# Tuning a nanobody against a Trp-rich protein

The target was the TIGR02450 family Trp-rich protein from Betaproteobacteria.

Target sequence: MPVRLNPRKLLLSKWTAVQPQHKEKHFLVTRVLLPDDPSQPITEVELEAVYTRRSRIIAWQALTDSSCWRQGWL

Starting nanobody, numbered sequentially along its chain: QLQLVESGGGLVQAGGSMRLSCAASRNIYLYLMGWHRQAPGKQRELVAKIFRTYTDYADSVKGRFTISRDNTKNTVYLQMNSLKVEDTAVYYCAAEILGEDKEYWGQGTQVTVSS

Co-folded model of the target and the binder:
């Protein structure tokens, strides 16, 4: 079942990778990227691996894929 | 075990300010710390959270409340300005850490805003 998310509420949400790489199991949304035109939808967030502090920009909808992500630090 | 003790609550007039403190029994650098509140007969709601330098706030308090921390004192603060009667609640400090499926909670401190 797909996870239903509101991207306007993702800031500092906690995530666990279902198939973690060696040092990157727990993640935090550290930024919600707002579009230049505020009438347009939010499409991207910055996701940071907590241990390595490595971050990347992703489409927020990727977090709805339960084969890849679980909500919380599990 | 992490213990959290809130302080600083009390009675304040609407428009006033108040600062809450949450003293932790150990270093809190790797904890996601937060303030929640619960008004009588209502569900507990998130007010603010902080992890390292990152902060986030409920829409109802943005611009009026500021969460901060002092790592040397293992303490998290909630500065509350421009207080409104609807801010009246018991305020709870909460903490979560990586690798634990557990939330830590303080016992709460009452904030009452009179008109």
């Amino acid at each position: 079942m797909p996870v239903r998310l509101n991207p306007r509420k993702l800031l500092l949400s906690k995530w666990t990778a279902v198939q973690p790489q060696h040092k990157e199991k727990h993640f935090l949304v550290t930024r919600v990227l707002l579009p230049d035109d505020p009438s347009q939808p939010i499409t991207e967030v910055e996701l940071e691996a907590v241990y390595t502090r490595r971050s990347r920009i992703i489409a927020w909808q990727a977090l709805t894929d339960s084969s890849c992500w679980r909500q919380g630090w599990l | 075990q992490l213990q959290l003790v809130e302080s600083g609550g009390g009675l304040v007039q609407a428009g006033g300010s108040m600062r809450l403190s949450c003293a932790a029994s150990r270093n809190i650098y790797l904890y996601l710390m937060g303030w929640h509140r619960q008004a009588p007969g209502k569900q507990r709601e998130l007010v603010a959270k902080i992890f390292r330098t990152y902060t986030d706030y409920a829409d109802s308090v943005k611009g009026r409340f500021t969460i901060s921390r002092d790592n040397t004192k293992n303490t998290v603060y909630l500065q509350m300005n421009s207080l409104k009667v609807e801010d009246t609640a018991v305020y709870y400090c909460a903490a979560e850490i990586l690798g634990e499926d557990k939330e830590y909670w303080g016992q709460g401190t009452q904030v009452t805003v009179s008109s």

All structures and binding effects described here were computed, and none was measured.

## Trial 1: L98V

With L98V, in the binder's CDR3, predicted affinity rose. Leucine had rested against the target's H26, V50 and W73, and valine kept those partners while adding Y51. The shorter side chain may have fitted this largely aromatic patch more comfortably. The variant became the current lead.

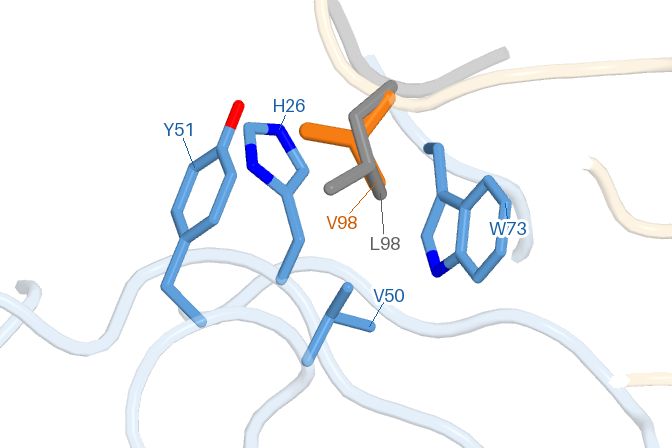
L98V, with the old side chain in gray, the new one in orange, and target residues H26, V50, Y51 and W73 in blue. The close-ups each come from a single predicted structure, whose polar contacts are dashed; the text goes by what most predictions agree on, which may be fewer bonds.

## Trial 2: F51K

F51K, in CDR2, was computed to be highly unfavorable. Phenylalanine had lain against the target's L28, whereas the lysine variant could not be placed reliably. A charged group probably suited this hydrophobic spot poorly, and F51 stayed.

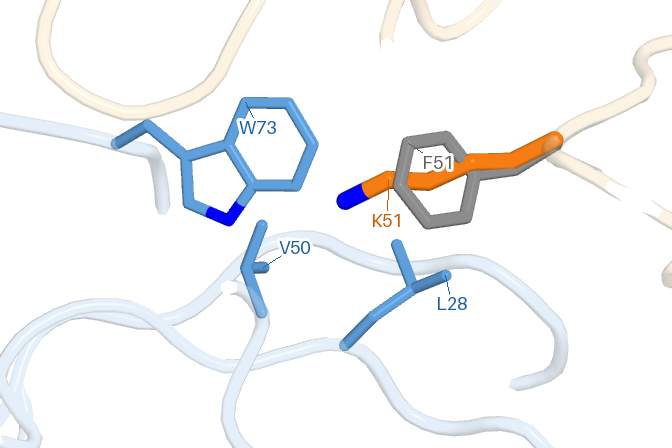
F51K laid onto the earlier design's pose, with target residues L28, V50 and W73.

## Trial 3: R52E

The modelled interaction got weaker with R52E in CDR2. Arginine had formed a salt bridge with the target's E48 and a hydrogen bond to the backbone of V50, while leaning on the like-charged R53. Glutamate paired with R53 instead, but lost the backbone bond and brought negative charge near E48, apparently a poor trade.

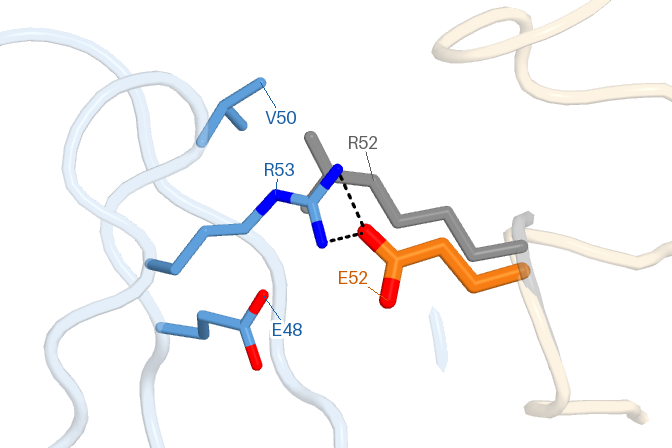
R52E beside target residues E48, V50 and R53.

## Trial 4: R52F

R52F was predicted to diminish binding sharply. No dependable pose emerged, so the new contacts were unknown. Phenylalanine's side chain could offer neither the salt bridge to the target's E48 nor the hydrogen bond to V50, which plausibly contributed.

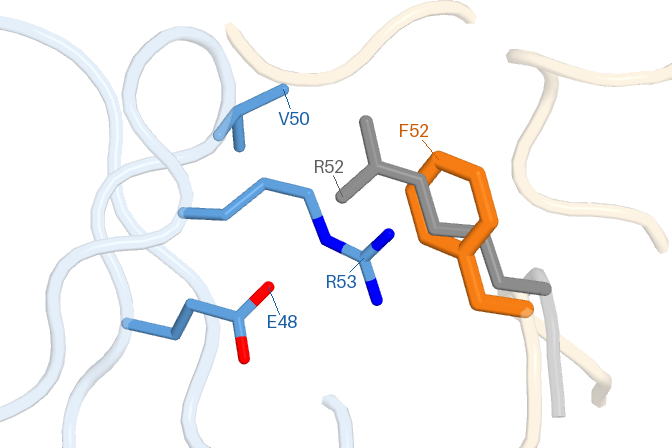
R52F superimposed on the earlier design's pose, near target residues E48, V50 and R53.

## Trial 5: Y54L

Y54L, in CDR2, left predicted affinity about the same and was not carried forward. Leucine preserved the packing against the target's L12 and T30 but gave up the hydrogen bond to E48, and the binder's D56 lost touch with L12. Nonpolar coverage seemed to matter more here than the tyrosine hydroxyl.

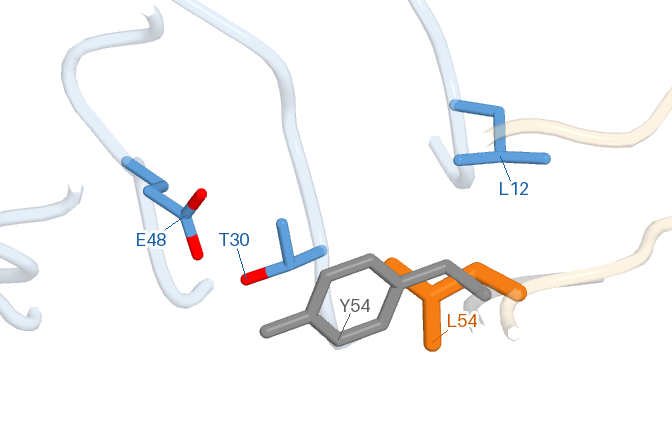
Y54L with target residues L12, T30 and E48.

## Trial 6: R52W

Predicted affinity fell steeply with R52W. The complex was too uncertain for its contacts to be read. Tryptophan, rigid and uncharged, presumably could not reproduce arginine's flexible reach toward the target's E48.

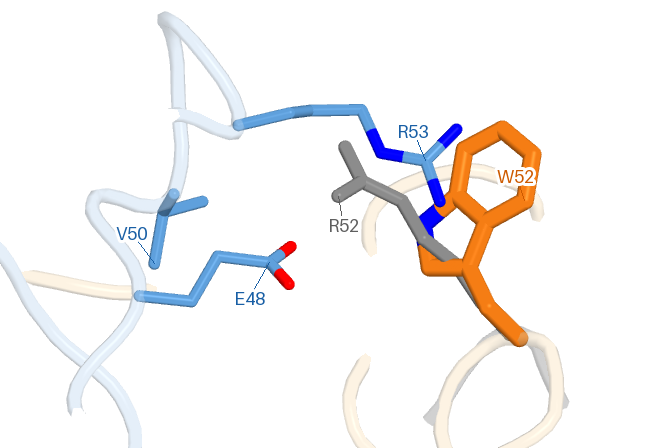
R52W laid onto the earlier design's pose, with target residues E48, V50 and R53.

## Trial 7: D56M

D56M, in CDR2, was predicted to boost binding. Both side chains touched the target's L11 and L12, so the likely difference was chemical: a pliable, nonpolar methionine is a more natural neighbor for leucines than a carboxylate that prefers water. The current lead now carried D56M+L98V.

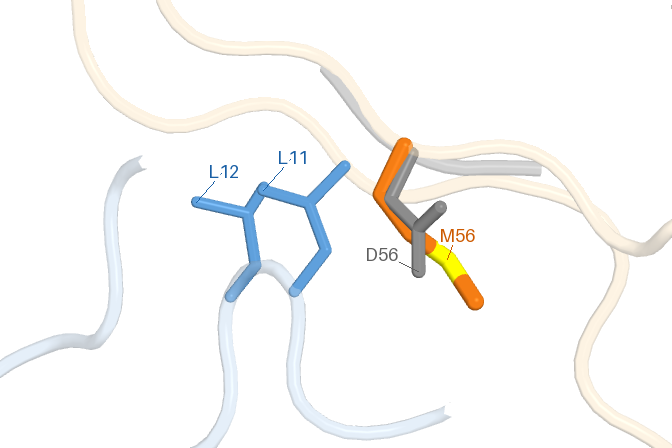
D56M next to target residues L11 and L12.

## Trial 8: E96N

E96N, in CDR3, was computed to be roughly neutral. The salt bridge with the target's K14 gave way to a hydrogen bond, and the packing against that lysine persisted. This appeared to suffice in this background, but the current lead kept E96.

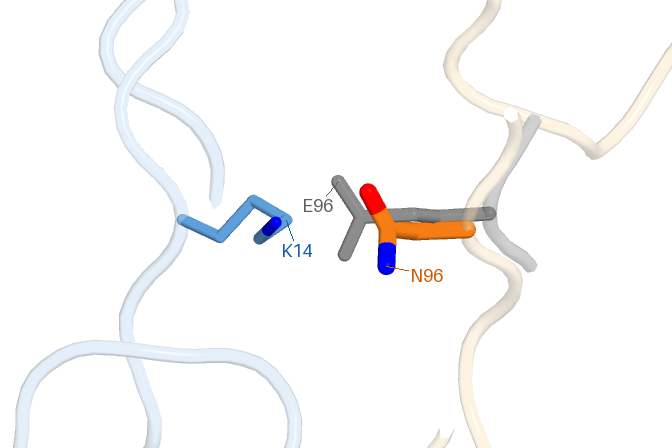
E96N with target residue K14.

## Trial 9: I50V

The modelled interaction was essentially unchanged by I50V in CDR2. Either side chain only grazed the target's L12, so trimming a methyl group had little to disturb at the interface. I50 was retained.

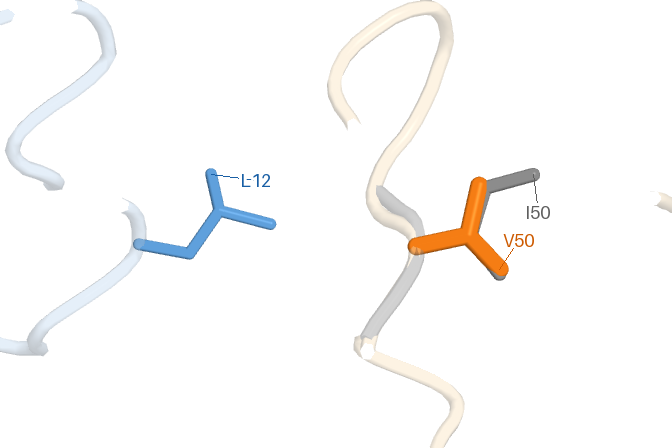
I50V near target residue L12.

## Trial 10: R52Y

R52Y was computed to be unfavorable. Tyrosine still lay against the target's R53 and removed the meeting of positive charges there, but the salt bridge to E48 disappeared. That loss seemed to outweigh any relief from repulsion.

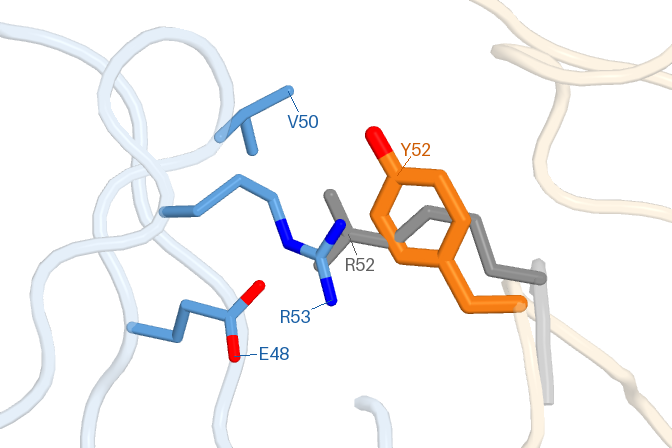
R52Y with target residues E48, V50 and R53.

## Trial 11: K49V

With K49V, in CDR2, the modelled interaction got much weaker. Lysine had both touched the target's L12 and donated a hydrogen bond to its backbone. Valine, short and nonpolar, kept only the packing, which suggested that the backbone bond was an important anchor.

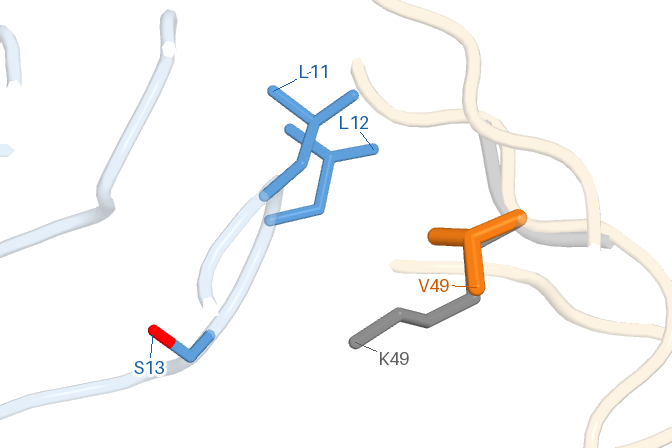
K49V alongside target residues L11, L12 and S13.

## Trial 12: I97K

Predicted affinity rose markedly with I97K in CDR3. The residue's own contacts did not explain this, since isoleucine and lysine alike merely brushed the target's W73. Elsewhere, however, the binder's L30, F51 and D101 gained contacts with the target's Y51, V50 and L74, respectively. The mutation may have acted indirectly, changing how the loops settled. D56M+I97K+L98V became the current lead.

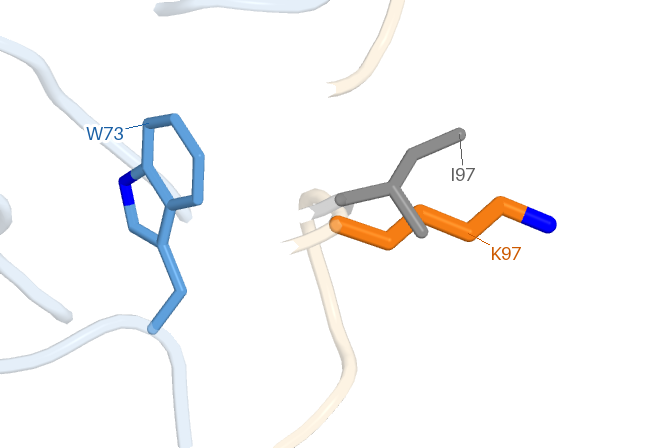
I97K near target residue W73.

## Trial 13: V98I

V98I was predicted to diminish binding greatly. Isoleucine met the same target residues as valine, namely H26, V50, Y51 and W73, so the contacts alone gave no reason. One possibility was that a snug site had no comfortable room for an extra methyl group.

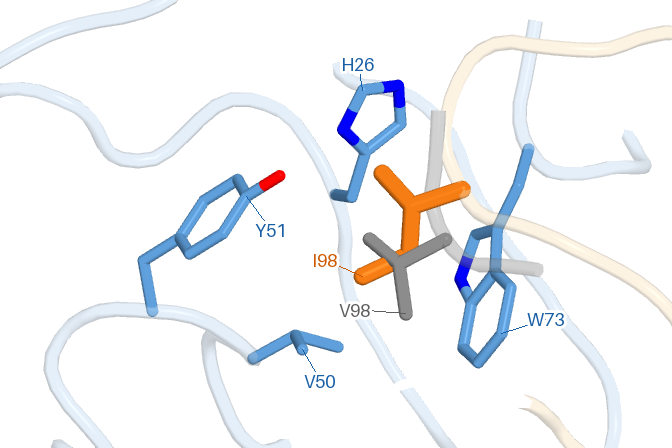
V98I among target residues H26, V50, Y51 and W73.

## Trial 14: L32V

L32V, in CDR1, brought a large fall in predicted affinity. Leucine had spanned the target's K14 and W73, whereas valine reached only W73. The longer side chain was probably needed to cover both.

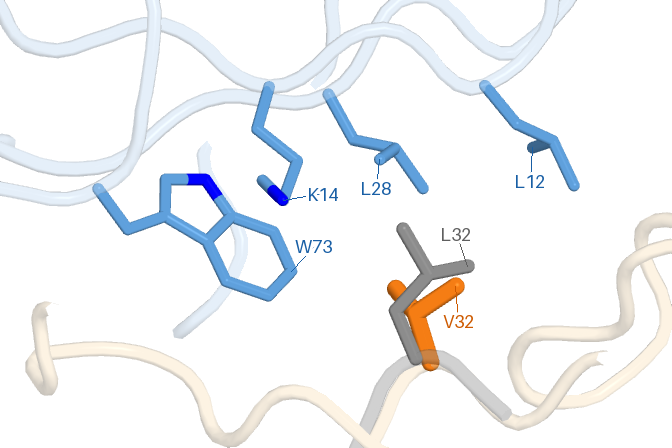
L32V with target residues L12, K14, L28 and W73.

## Trial 15: E96Q

E96Q was computed to be strongly unfavorable. Glutamine stayed against the target's K14, with a hydrogen bond replacing the salt bridge, and the binder's D101 parted from the target's L74. Asparagine had made the same exchange at K14 without evident cost, so lost charge alone was an incomplete explanation. Glutamine's greater length, or the neighboring K97 now in the binder, may have made the difference.

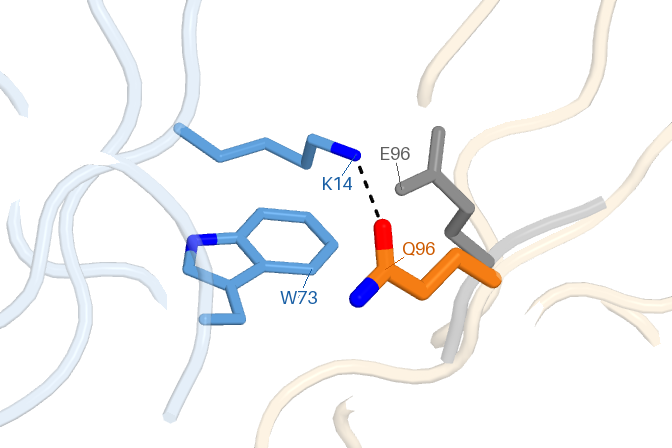
E96Q beside target residues K14 and W73.

## Trial 16: V98L

The modelled interaction became far weaker with V98L, which restored the starting residue. Leucine kept valine's contacts with the target's H26, V50, Y51 and W73, but the binder's L30 no longer met Y51. The added bulk may have nudged neighboring parts of the interface apart.

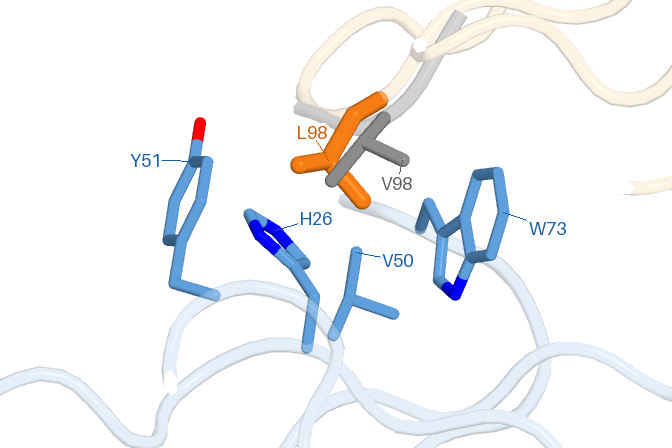
V98L with target residues H26, V50, Y51 and W73.

## Trial 17: R52Y

When R52Y was tried with I97K present, predicted affinity fell. Tyrosine maintained both the hydrogen bond to the target's V50 backbone and the contact with R53. That left the missing salt bridge to E48 as the likeliest cost.

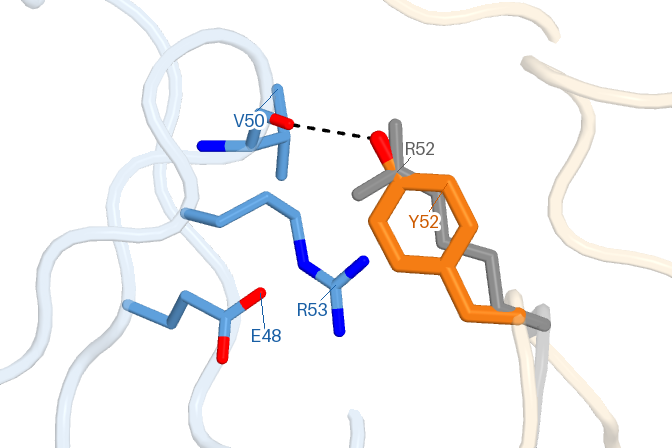
R52Y beside target residues E48, V50 and R53.

## Trial 18: V98F

V98F was predicted to diminish binding substantially. Phenylalanine touched the target's H26, V50 and W73 but lost Y51, while the binder's L30 and D101 came away from the target's Y51 and L74, respectively. As with isoleucine and leucine, the side chain appeared too large for the site.

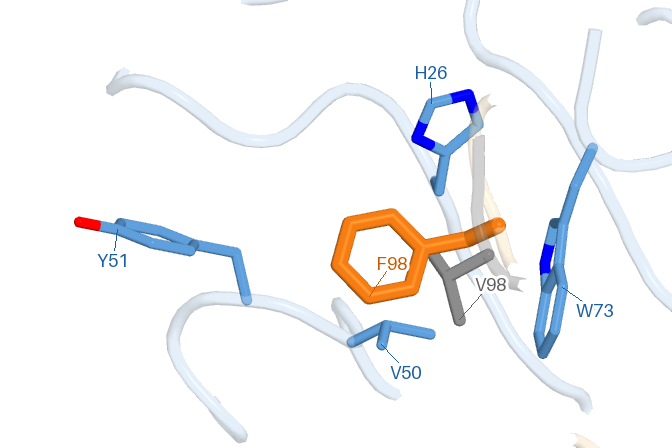
V98F among target residues H26, V50, Y51 and W73.

## The final design: D56M+I97K+L98V

The best design overall was D56M+I97K+L98V, with a predicted affinity far above that of the start and a confidently modelled interface.

Final sequence: QLQLVESGGGLVQAGGSMRLSCAASRNIYLYLMGWHRQAPGKQRELVAKIFRTYTMYADSVKGRFTISRDNTKNTVYLQMNSLKVEDTAVYYCAAEKVGEDKEYWGQGTQVTVSS

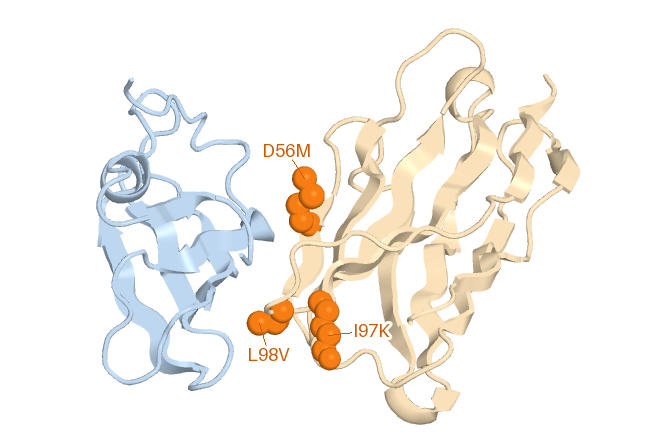
The whole final complex, with the target in pale blue, the binder in pale orange, and side chains that differ from the start as orange spheres.

The predictions favored nonpolar side chains sized to their sites. At binder position 98, facing the target's H26, V50, Y51 and W73, valine was preferred to every larger residue tried. Position 32 favored leucine's reach across the target's K14 and W73, and position 51 favored phenylalanine against L28, V50 and W73. Beside the target's L11 and L12, methionine was preferred to aspartate at position 56, while position 54 accepted tyrosine or leucine.

Around that packing, the predictions favored specific polar partners: the binder's K49 for the target's L12 backbone, R52 for E48, and E96 for K14, although asparagine was tolerated at 96 before I97K. Lysine was also favored at 97, perhaps through its effect on other contacts, including those of the binder's L30 and D101. The changes to avoid, by these predictions, were extra bulk at 98, shortening to valine at 32 or 49, lysine at 51, glutamine at 96, and an acidic or aromatic residue in place of R52.